Interviewer: This site on a bacterial ParB-like nuclease sets greasy strand residues beside charged helices and polar loops. How does a nanobody cover the first while satisfying the rest?

The target is: MPAQQHMERANLADLRPTQMTVGAAEVAAKRTQWAQLKPDAREKLLQSHWFPAVRGPRGRFYIVDHHHLGQALIEEAQNDVWVMQLADYSHIDSLGGNAGDNDMFWRVMEFHHWAHPYDEKGRRCSFSAIPKQLGQLNDDPYRSLAGEVRKAGGYSKDAAPYTEFLWADFFRPQFDKKQLSTADGGGLSAAAISKAVVLARSPAAEFLPGWSGTGMQTVANPHRKK

The starting nanobody is: QVQLVESGGGMVQPGGSLRLSCAASGFTSGNYVLSWVRRAPGKGPEWVSYINSNFGYTDYADSVKGRFTISRDNAKNTLYLQMNSLKPEDTALYYCARQDLKGVSGSGIIWGQGTQVTVSS

The predicted pose of the binder on its target:
């Protein structure tokens, strides 16, 4: 039985996002990783990074993860990826048209934690503001900062939905955008990352998922039982 | 760190049954997909079934529909695959896999080590 029979190959241009932003630093890192791979390794990466998606109105796939990878692959001119359908909500077409924030499809998607309609300033927008194509997502440099702080040990991985977006919102009032120095494809200021790590480990952040404690090792997971 | 350990594989005759288990350790709450994927000798990976964490939505490869049932026990952090009416073409190394959705940037799929299923006369 061919591997494609239970996974669907889909064109990246036809995939719909379910969030409004990405972190440009993470997109750039994924582009670099991809560019270094030989064709066989690229196909293995695609086979191990299927795009989880919901089939929605008009039979379109709405991806619920891999927005950074999807944007990176579009920028690298990759045409298609493997998609795994998580659910089929295309029957919502027969219940009426889209009505912005009253759209039943998007309300069900948000209820499942499969939609994040927040702009690059952290403001809640209508579902109609979610872009209609990958590659149209806006950069949120605080989202990039949240990712780098986790990699640097400022907080632990957490499976709670949108954890890094919540950390981005925590950092947003703490740092002037100019301090982040989001270089074109280069990444964030080391000084900003260092300050953010200290802040992430402080008691001020203790309410956030993945918080690791004050001044201590980064291996602690506050959600794990002893 | 989430770790996955499969068990329950073995040798069975055509028409027989096996139940595979995948025990998860580490932090396992959140929004994720659990899958069974198999690799037959000389072939690439084939997904078999998955279950999502939110409402237990399941789906199966056409080749196993009606014969295999995916389930989980959240109290034990264990994923199961009940395999009935086994055929020689079901012979493969079976992996469980977890993909966290929407929470960890750059997170890949977490794989177990696999458990062998052999269906032969």
């Amino acid at each position: 039985m061919p591997a494609q029979q239970h996974m669907e190959r889909a064109n990246l241009a036809d995939l719909r996002p379910t969030q409004m932003t990405v972190g440009a630093a993470e997109v750039a890192a994924k582009r670099t990783q991809w560019a270094q791979l030989k064709p066989d390794a690229r196909e293995k990466l695609l086979q191990s990074h299927w795009f989880p998606a919901v089939r929605g109105p008009r039979g379109r796939f709405y991806i619920v993860d891999h927005h950074h990878l999807g944007q990176a692959l579009i920028e690298e001119a990759q045409n298609d990826v493997w998609v795994m359908q998580l659910a089929d909500y295309s029957h919502i077409d027969s219940l009426g048209g889209n009505a912005g924030d009253n759209d039943m499809f998007w309300r069900v998607m948000e209820f499942h934690h499969w939609a994040h309609p927040y702009d690059e300033k952290g403001r809640r927008c209508s579902f109609s503001a979610i872009p209609k194509q990958l590659g149209q997502l806006n950069d949120d440099p605080y989202r990039s900062l949240a990712g780098e702080v986790r990699k640097a040990g400022g907080y632990s991985k957490d499976a709670a939905p949108y954890t890094e977006f919540l950390w981005a919102d925590f950092f947003r009032p703490q740092f002037d955008k100019k301090q982040l120095s989001t270089a074109d494809g280069g990444g964030l200021s080391a000084a900003a990352i260092s300050k953010a790590v200290v802040l992430a480990r402080s008691p001020a952040a203790e309410f956030l998922p993945g918080w690791s404690g004050t001044g201590m090792q980064t291996v602690a997971n506050p959600h794990r039982k002893k | 760190q989430v770790q996955l350990v499969e068990s329950g594989g073995g040798m069975v005759q055509p028409g027989g049954s096996l139940r595979l288990s995948c025990a998860a350790s580490g932090f396992t709450s959140g929004n994720y997909v659990l899958s069974w994927v198999r690799r037959a000798p000389g072939k690439g990976p084939e997904w078999v079934s998955y279950i999502n964490s939110n409402f237990g939505y399941t789906d199966y490869a056409d080749s196993v529909k009606g014969r295999f049932t995916i389930s989980r026990d959240n109290a034990k952090n264990t994923l199961y695959l009940q395999m009935n009416s086994l055929k020689p073409e079901d012979t493969a190394l079976y992996y469980c896999a977890r993909q966290d959705l929407k929470g960890v940037s750059g997170s890949g799929i977490i794989w177990g080590q696999g458990t062998q299923v052999t269906v032969s006369s």

Designer: Initially, binder Trp47 and Tyr50 lie against target Met84, while CDR3 reaches target Pro52, Val64 and Tyr162. Numbering is sequential along each chain, with no antibody scheme. Every structure and binding effect here is computed rather than measured.

Interviewer: Is the binder's V33M variant better, worse or a tie?

Designer: Worse, by prediction. Val33, in CDR1, only grazes target Leu86, and with methionine the binder cannot be placed reliably. The longer side chain may not fit.

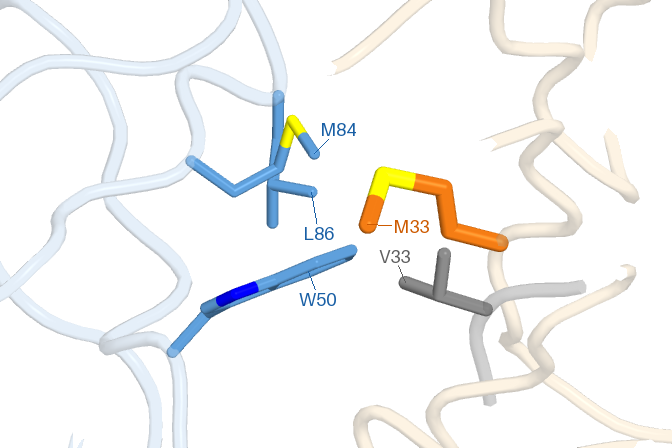
V33M near target Trp50, Met84 and Leu86, with the old side chain gray, the new one orange and target residues blue. Throughout, dashed lines are the polar contacts of just the one model drawn; the discussion ignores those that don't recur across predictions.

Interviewer: Say we put V104Q+G106D into the binder. Gain, loss or no real change?

Designer: A predicted gain, making this the running best. In CDR3, Val104 rested on target Lys157; Gln104 hydrogen-bonds to the backbone of target Asp158 and lies against Glu164. Where Gly106 made little contact, Asp106 forms salt bridges with target Lys30 and Arg150, despite the like charge of target Glu26 nearby. Polar groups seem to suit this charged patch, though neither mutation can take sole credit.

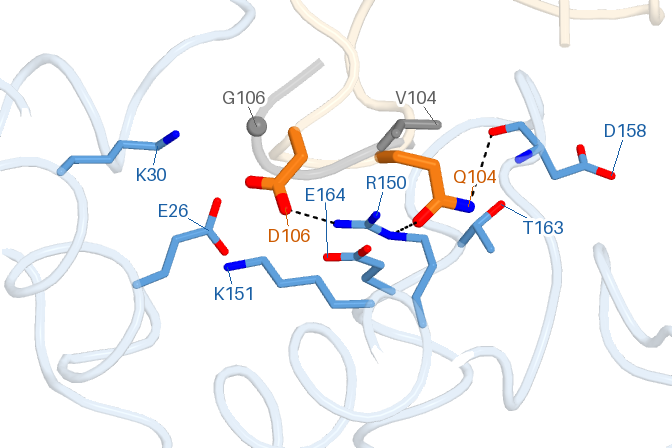
V104Q+G106D with target Glu26, Lys30, Arg150, Asp158 and Glu164.

Interviewer: Would swapping the running best for its N31F variant improve binding?

Designer: No, a setback is predicted. Asn31, in CDR1, hydrogen-bonds to target Trp114 and the backbone of target His112. The variant has no dependable pose, perhaps because a phenyl ring cannot replace those bonds.

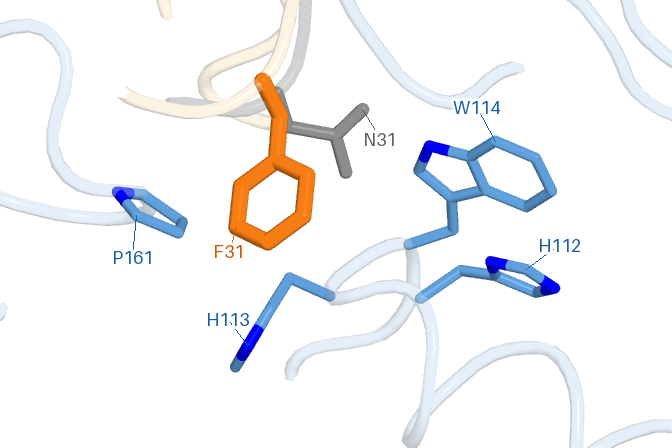
N31F beside target His112, His113 and Trp114.

Interviewer: Would V33W strengthen the binder's grip?

Designer: No, the modelled grip weakens greatly. In the running best, Val33 sits against target Met84; with tryptophan, the binder's placement becomes uncertain. Both larger replacements lose, the bulkier by more, which suggests limited room.

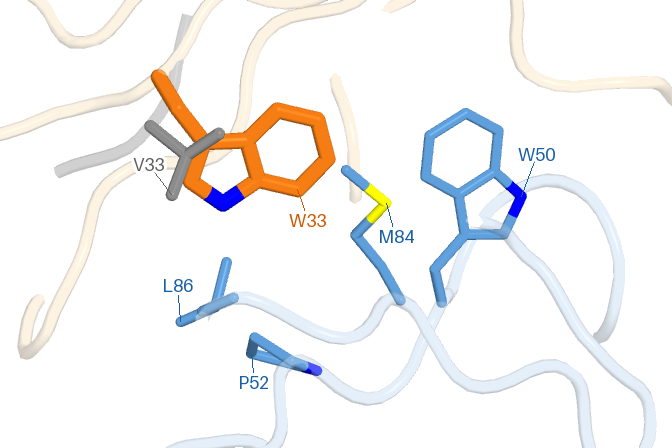
V33W near target Trp50, Pro52, Met84 and Leu86.

Interviewer: Would N31H be a gain or a loss?

Designer: A large predicted loss, with no trustworthy structure to inspect. Histidine can hydrogen-bond, so polarity alone seems insufficient. Reaching target His112 and Trp114 may depend on asparagine's compact amide, which neither ring reproduces.

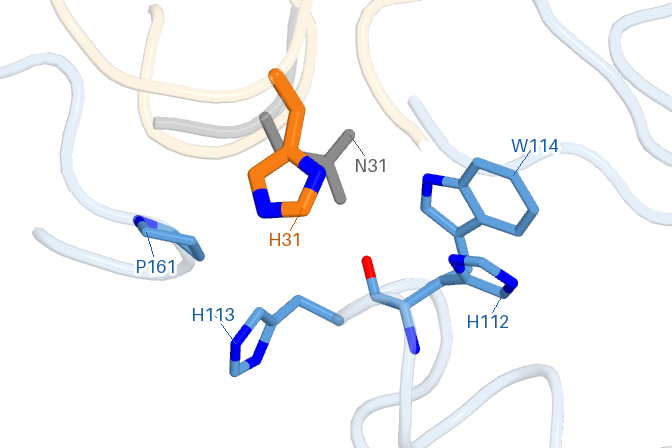
N31H beside target His112, His113 and Trp114.

Interviewer: Judge the K102T variant: does binding drop?

Designer: No, predicted binding climbs, and the mutation is carried forward. This CDR3 residue keeps its backbone-to-backbone hydrogen bond with target Tyr162 but trades contact with target Pro161 for Ala159. Binder Gly103 gains a backbone hydrogen bond to target Gln19, and binder Ser107 bonds to target Asp65, although the salt bridge to target Lys30 goes. A short, uncharged side chain may let the loop settle better.

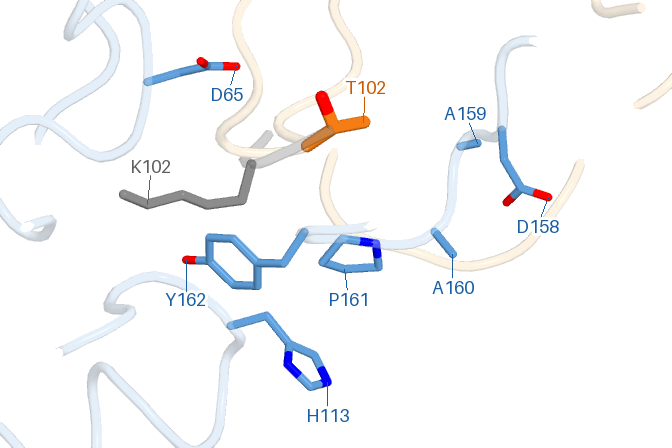
K102T with target Asp65, Ala159, Pro161 and Tyr162.

Interviewer: How would you tag D59I+T102V: better, worse or tie?

Designer: Far worse, as computed. Asp59, in CDR2, hydrogen-bonds to the backbone of target His6 and Met7; isoleucine merely leans on His6. Binder Val102 loses the backbone bond to target Tyr162 and only skims that loop. Both mutations remove polar groups, and either could be responsible.

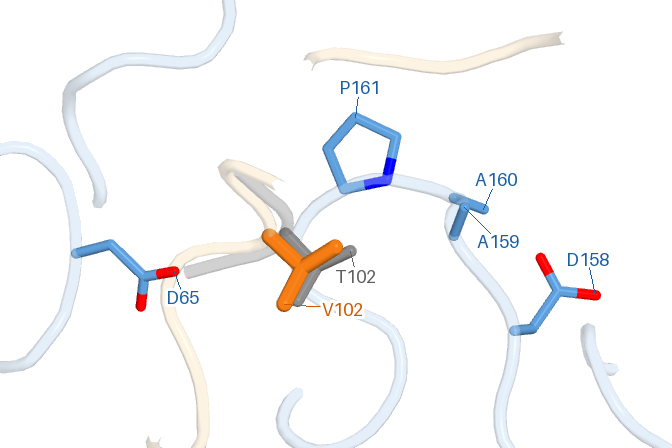
T102V near target Asp65, Ala159, Ala160 and Pro161.

Interviewer: Suppose we engineer in G103P. Gain, loss or no real change?

Designer: A heavy predicted loss. The backbone bond from Gly103 to target Gln19 disappears, proline presses on target His116 and Tyr162, and the binder shifts, losing CDR2 bonds to target Gln85 and Leu86. Proline restricts the backbone and lacks an amide hydrogen, so it probably cannot follow glycine's path.

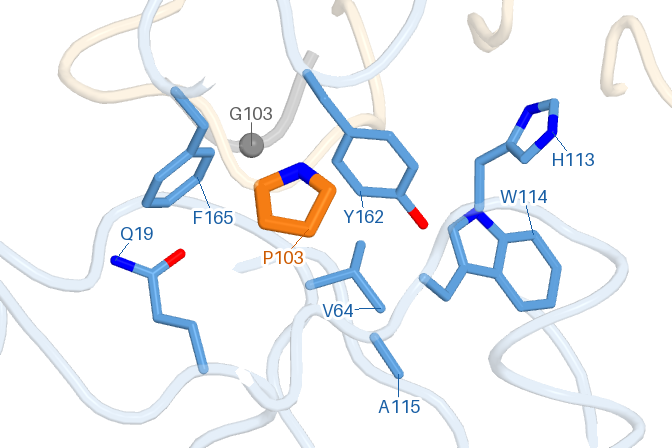
G103P with target Gln19, Val64 and Tyr162.

Interviewer: Would the Y57R variant improve on the running best?

Designer: No, it is a major setback in the prediction. Tyr57, in CDR2, hydrogen-bonds to target His6 and Gln85 and covers Leu86. Arginine instead meets target Ala87, and binder Tyr50 loses its bond to the target's Gln85 backbone. CDR3 loses bonds too, so a long, charged residue here may unsettle the wider interface.

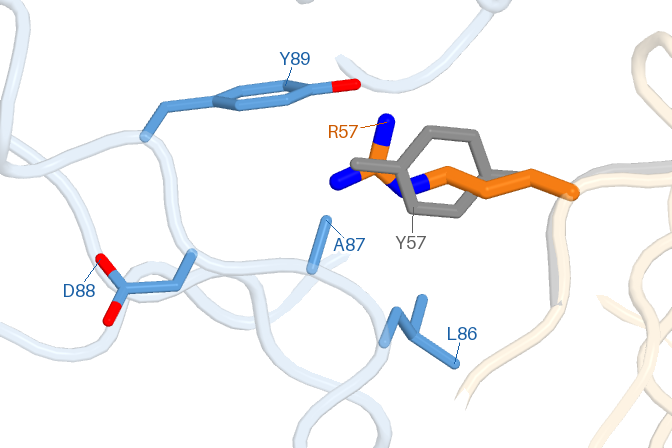
Y57R, with the old binder laid onto the new pose, near target Leu86, Ala87 and Asp88.

Interviewer: Would T102L tighten the grip?

Designer: No, it is expected to loosen it. Leucine keeps threonine's contacts with target Ala159 and Tyr162, so those don't explain the result. Further along CDR3, Gly103 and Ser105 lose bonds to target Gln19 and Glu164, though the salt bridge to target Lys30 returns. The bigger residue may disturb its neighbours.

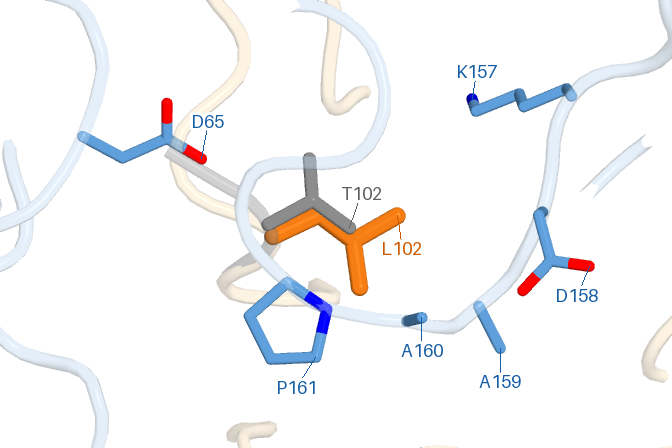
T102L beside target Asp158, Ala159 and Pro161.

Interviewer: Is Q104G a gain or a loss for binding?

Designer: A computed loss. Binder Gln104 now lies along target Tyr162, Thr163 and Glu164, bonding to the backbone of the last two. Glycine just brushes target Asp65 and Arg143. Removing the side chain probably costs the loop an anchor.

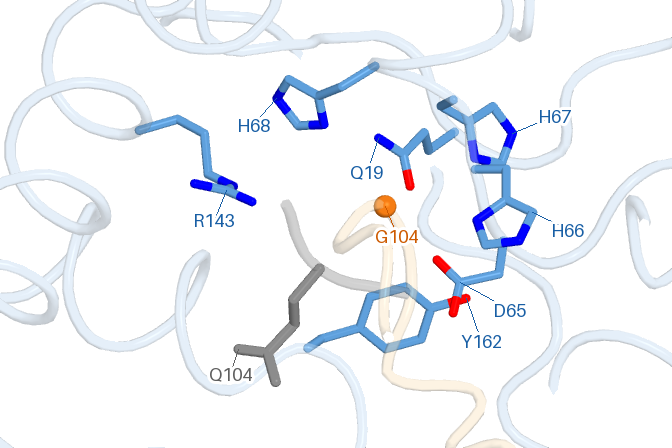
Q104G near target Asp65, Arg143 and Tyr162.

Interviewer: Does binding drop with L101G?

Designer: Yes, predicted binding drops steeply. Leu101, in CDR3, nestles against target Pro52 and Leu86, and without it no convincing complex emerges. Burying that hydrophobic patch appears to matter.

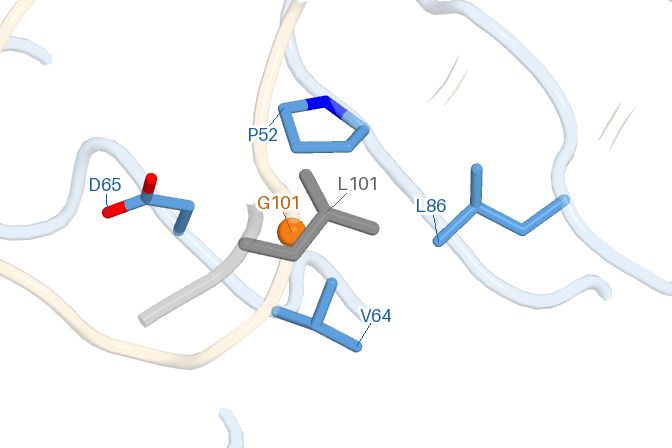
L101G with target Pro52, Val64 and Leu86.

Interviewer: Better, worse or tie for Y57T?

Designer: A predicted tie, so tyrosine stays. Threonine gives up the bonds to target His6 and Gln85 and scarcely reaches Leu86, while binder Phe55 picks up target Phe111. Tyrosine's contacts therefore look dispensable, and arginine's penalty more likely comes from what it introduces.

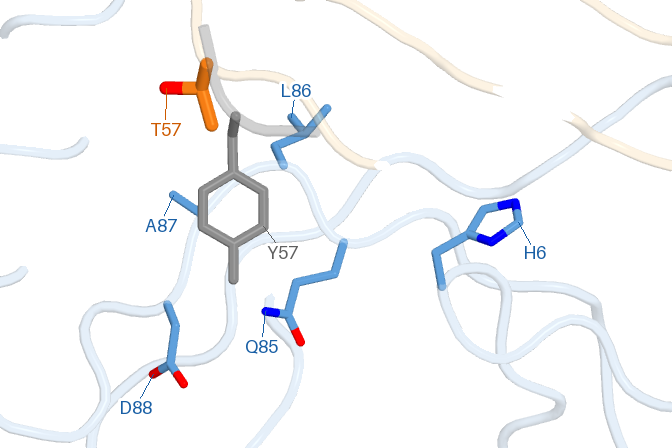
Y57T near target His6, Gln85 and Leu86.

Interviewer: Say we introduce L101V+G108S. Does binding gain, lose or hold?

Designer: It is predicted to lose. Binder Val101 still touches target Pro52 and Leu86 and adds Val64. Binder position 108 stays marginal, near target Lys157 as glycine and target Ser48 and His49 as serine. Hydrogen bonds to target Gln19, Gln85 and Glu164 vanish elsewhere, which may explain the loss without telling us which mutation causes it.

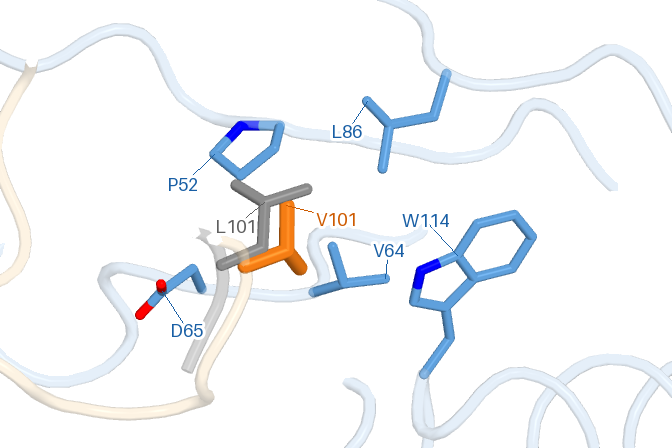
L101V with target Pro52, Val64 and Leu86.

Interviewer: Would trading the running best for the F55I variant help?

Designer: Yes, a predicted improvement, and it becomes the running best. Phe55, in CDR2, lies on target His112, whereas isoleucine meets target Ala87. Binder Asn54 loses a hydrogen bond to that histidine. A branched aliphatic residue may fit alanine's small nonpolar surface well, but the contacts don't fully explain the gain.

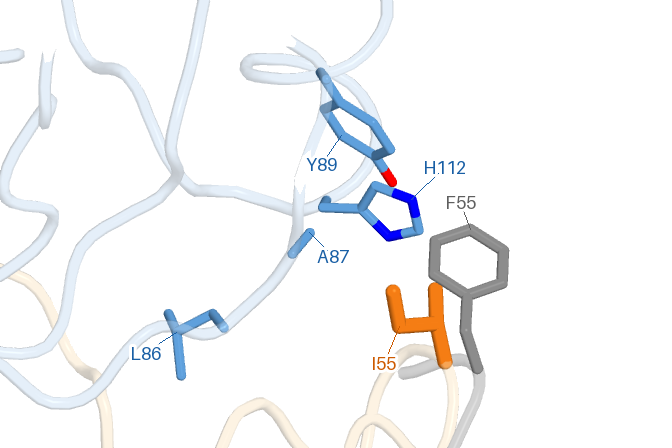
F55I among target Leu86, Ala87, Tyr89 and His112.

Interviewer: Would Y57H+Q104G strengthen the hold on the target?

Designer: No, the modelled hold is much weaker, and the binder shifts. Its His57 keeps contact with target Leu86 and Ala87 but loses the bond to Gln85. Binder Gly104 exchanges glutamine's bonds to target Thr163 and Glu164 for backbone bonds to target Asp65, His68 and Arg143. Q104G also loses alone, so it plausibly contributes; histidine's share is unknown.

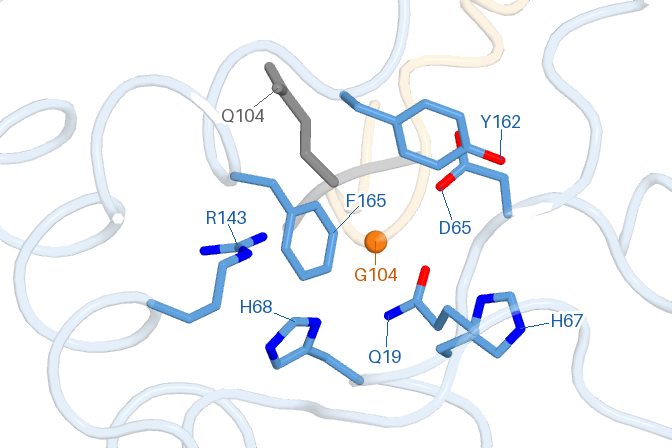
Q104G with target Asp65, His68 and Arg143.

Interviewer: And N54H, a gain or a loss?

Designer: A large loss, by prediction. Asn54, in CDR2, rests against target Trp114. Histidine contacts target His112 instead, and binder Tyr50 parts from target Met7. The ring may displace CDR2, though these modest changes hardly account for so large an effect.

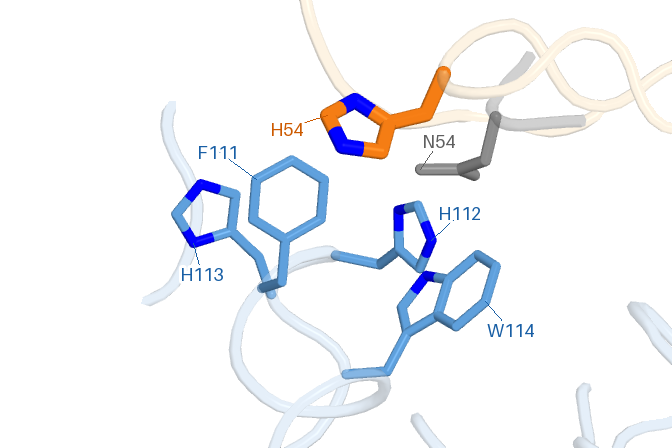
N54H near target Phe111, His112 and Trp114.

Interviewer: Which design ranks highest overall?

Designer: The one carrying F55I+K102T+V104Q+G106D. Its predicted binding is far better than the start's, and its interface is modelled with confidence.

Its sequence is: QVQLVESGGGMVQPGGSLRLSCAASGFTSGNYVLSWVRRAPGKGPEWVSYINSNIGYTDYADSVKGRFTISRDNAKNTLYLQMNSLKPEDTALYYCARQDLTGQSDSGIIWGQGTQVTVSS

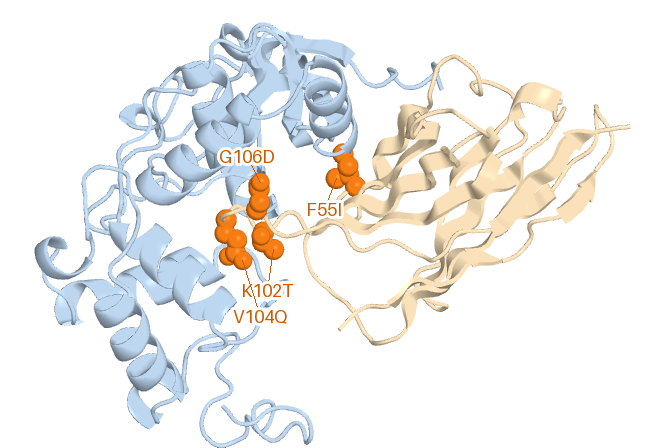
The whole final complex, with the target pale blue, the binder pale orange and side chains that differ from the start as orange spheres.

Interviewer: So what does this target want from a binder?

Designer: The predictions favor a closely fitted hydrophobic centre: binder Val33, Trp47 and Tyr50 on target Met84, binder Leu101 on target Pro52 and Leu86, and binder Ile55 on target Ala87. Beside target His112 and Trp114, they prefer compact asparagines at binder positions 31 and 54.

In CDR3, they favor small, polar threonine at 102, glycine at 103, and the pairing of glutamine at 104 with aspartate at 106, the glutamine bonding to the target's backbone at Thr163 and Glu164.

They argue against bulk at binder position 33, rings at 31 or 54, proline at 103, and stripping the side chain from 101 or 104. Position 57 accepts tyrosine or threonine, but arginine is best avoided.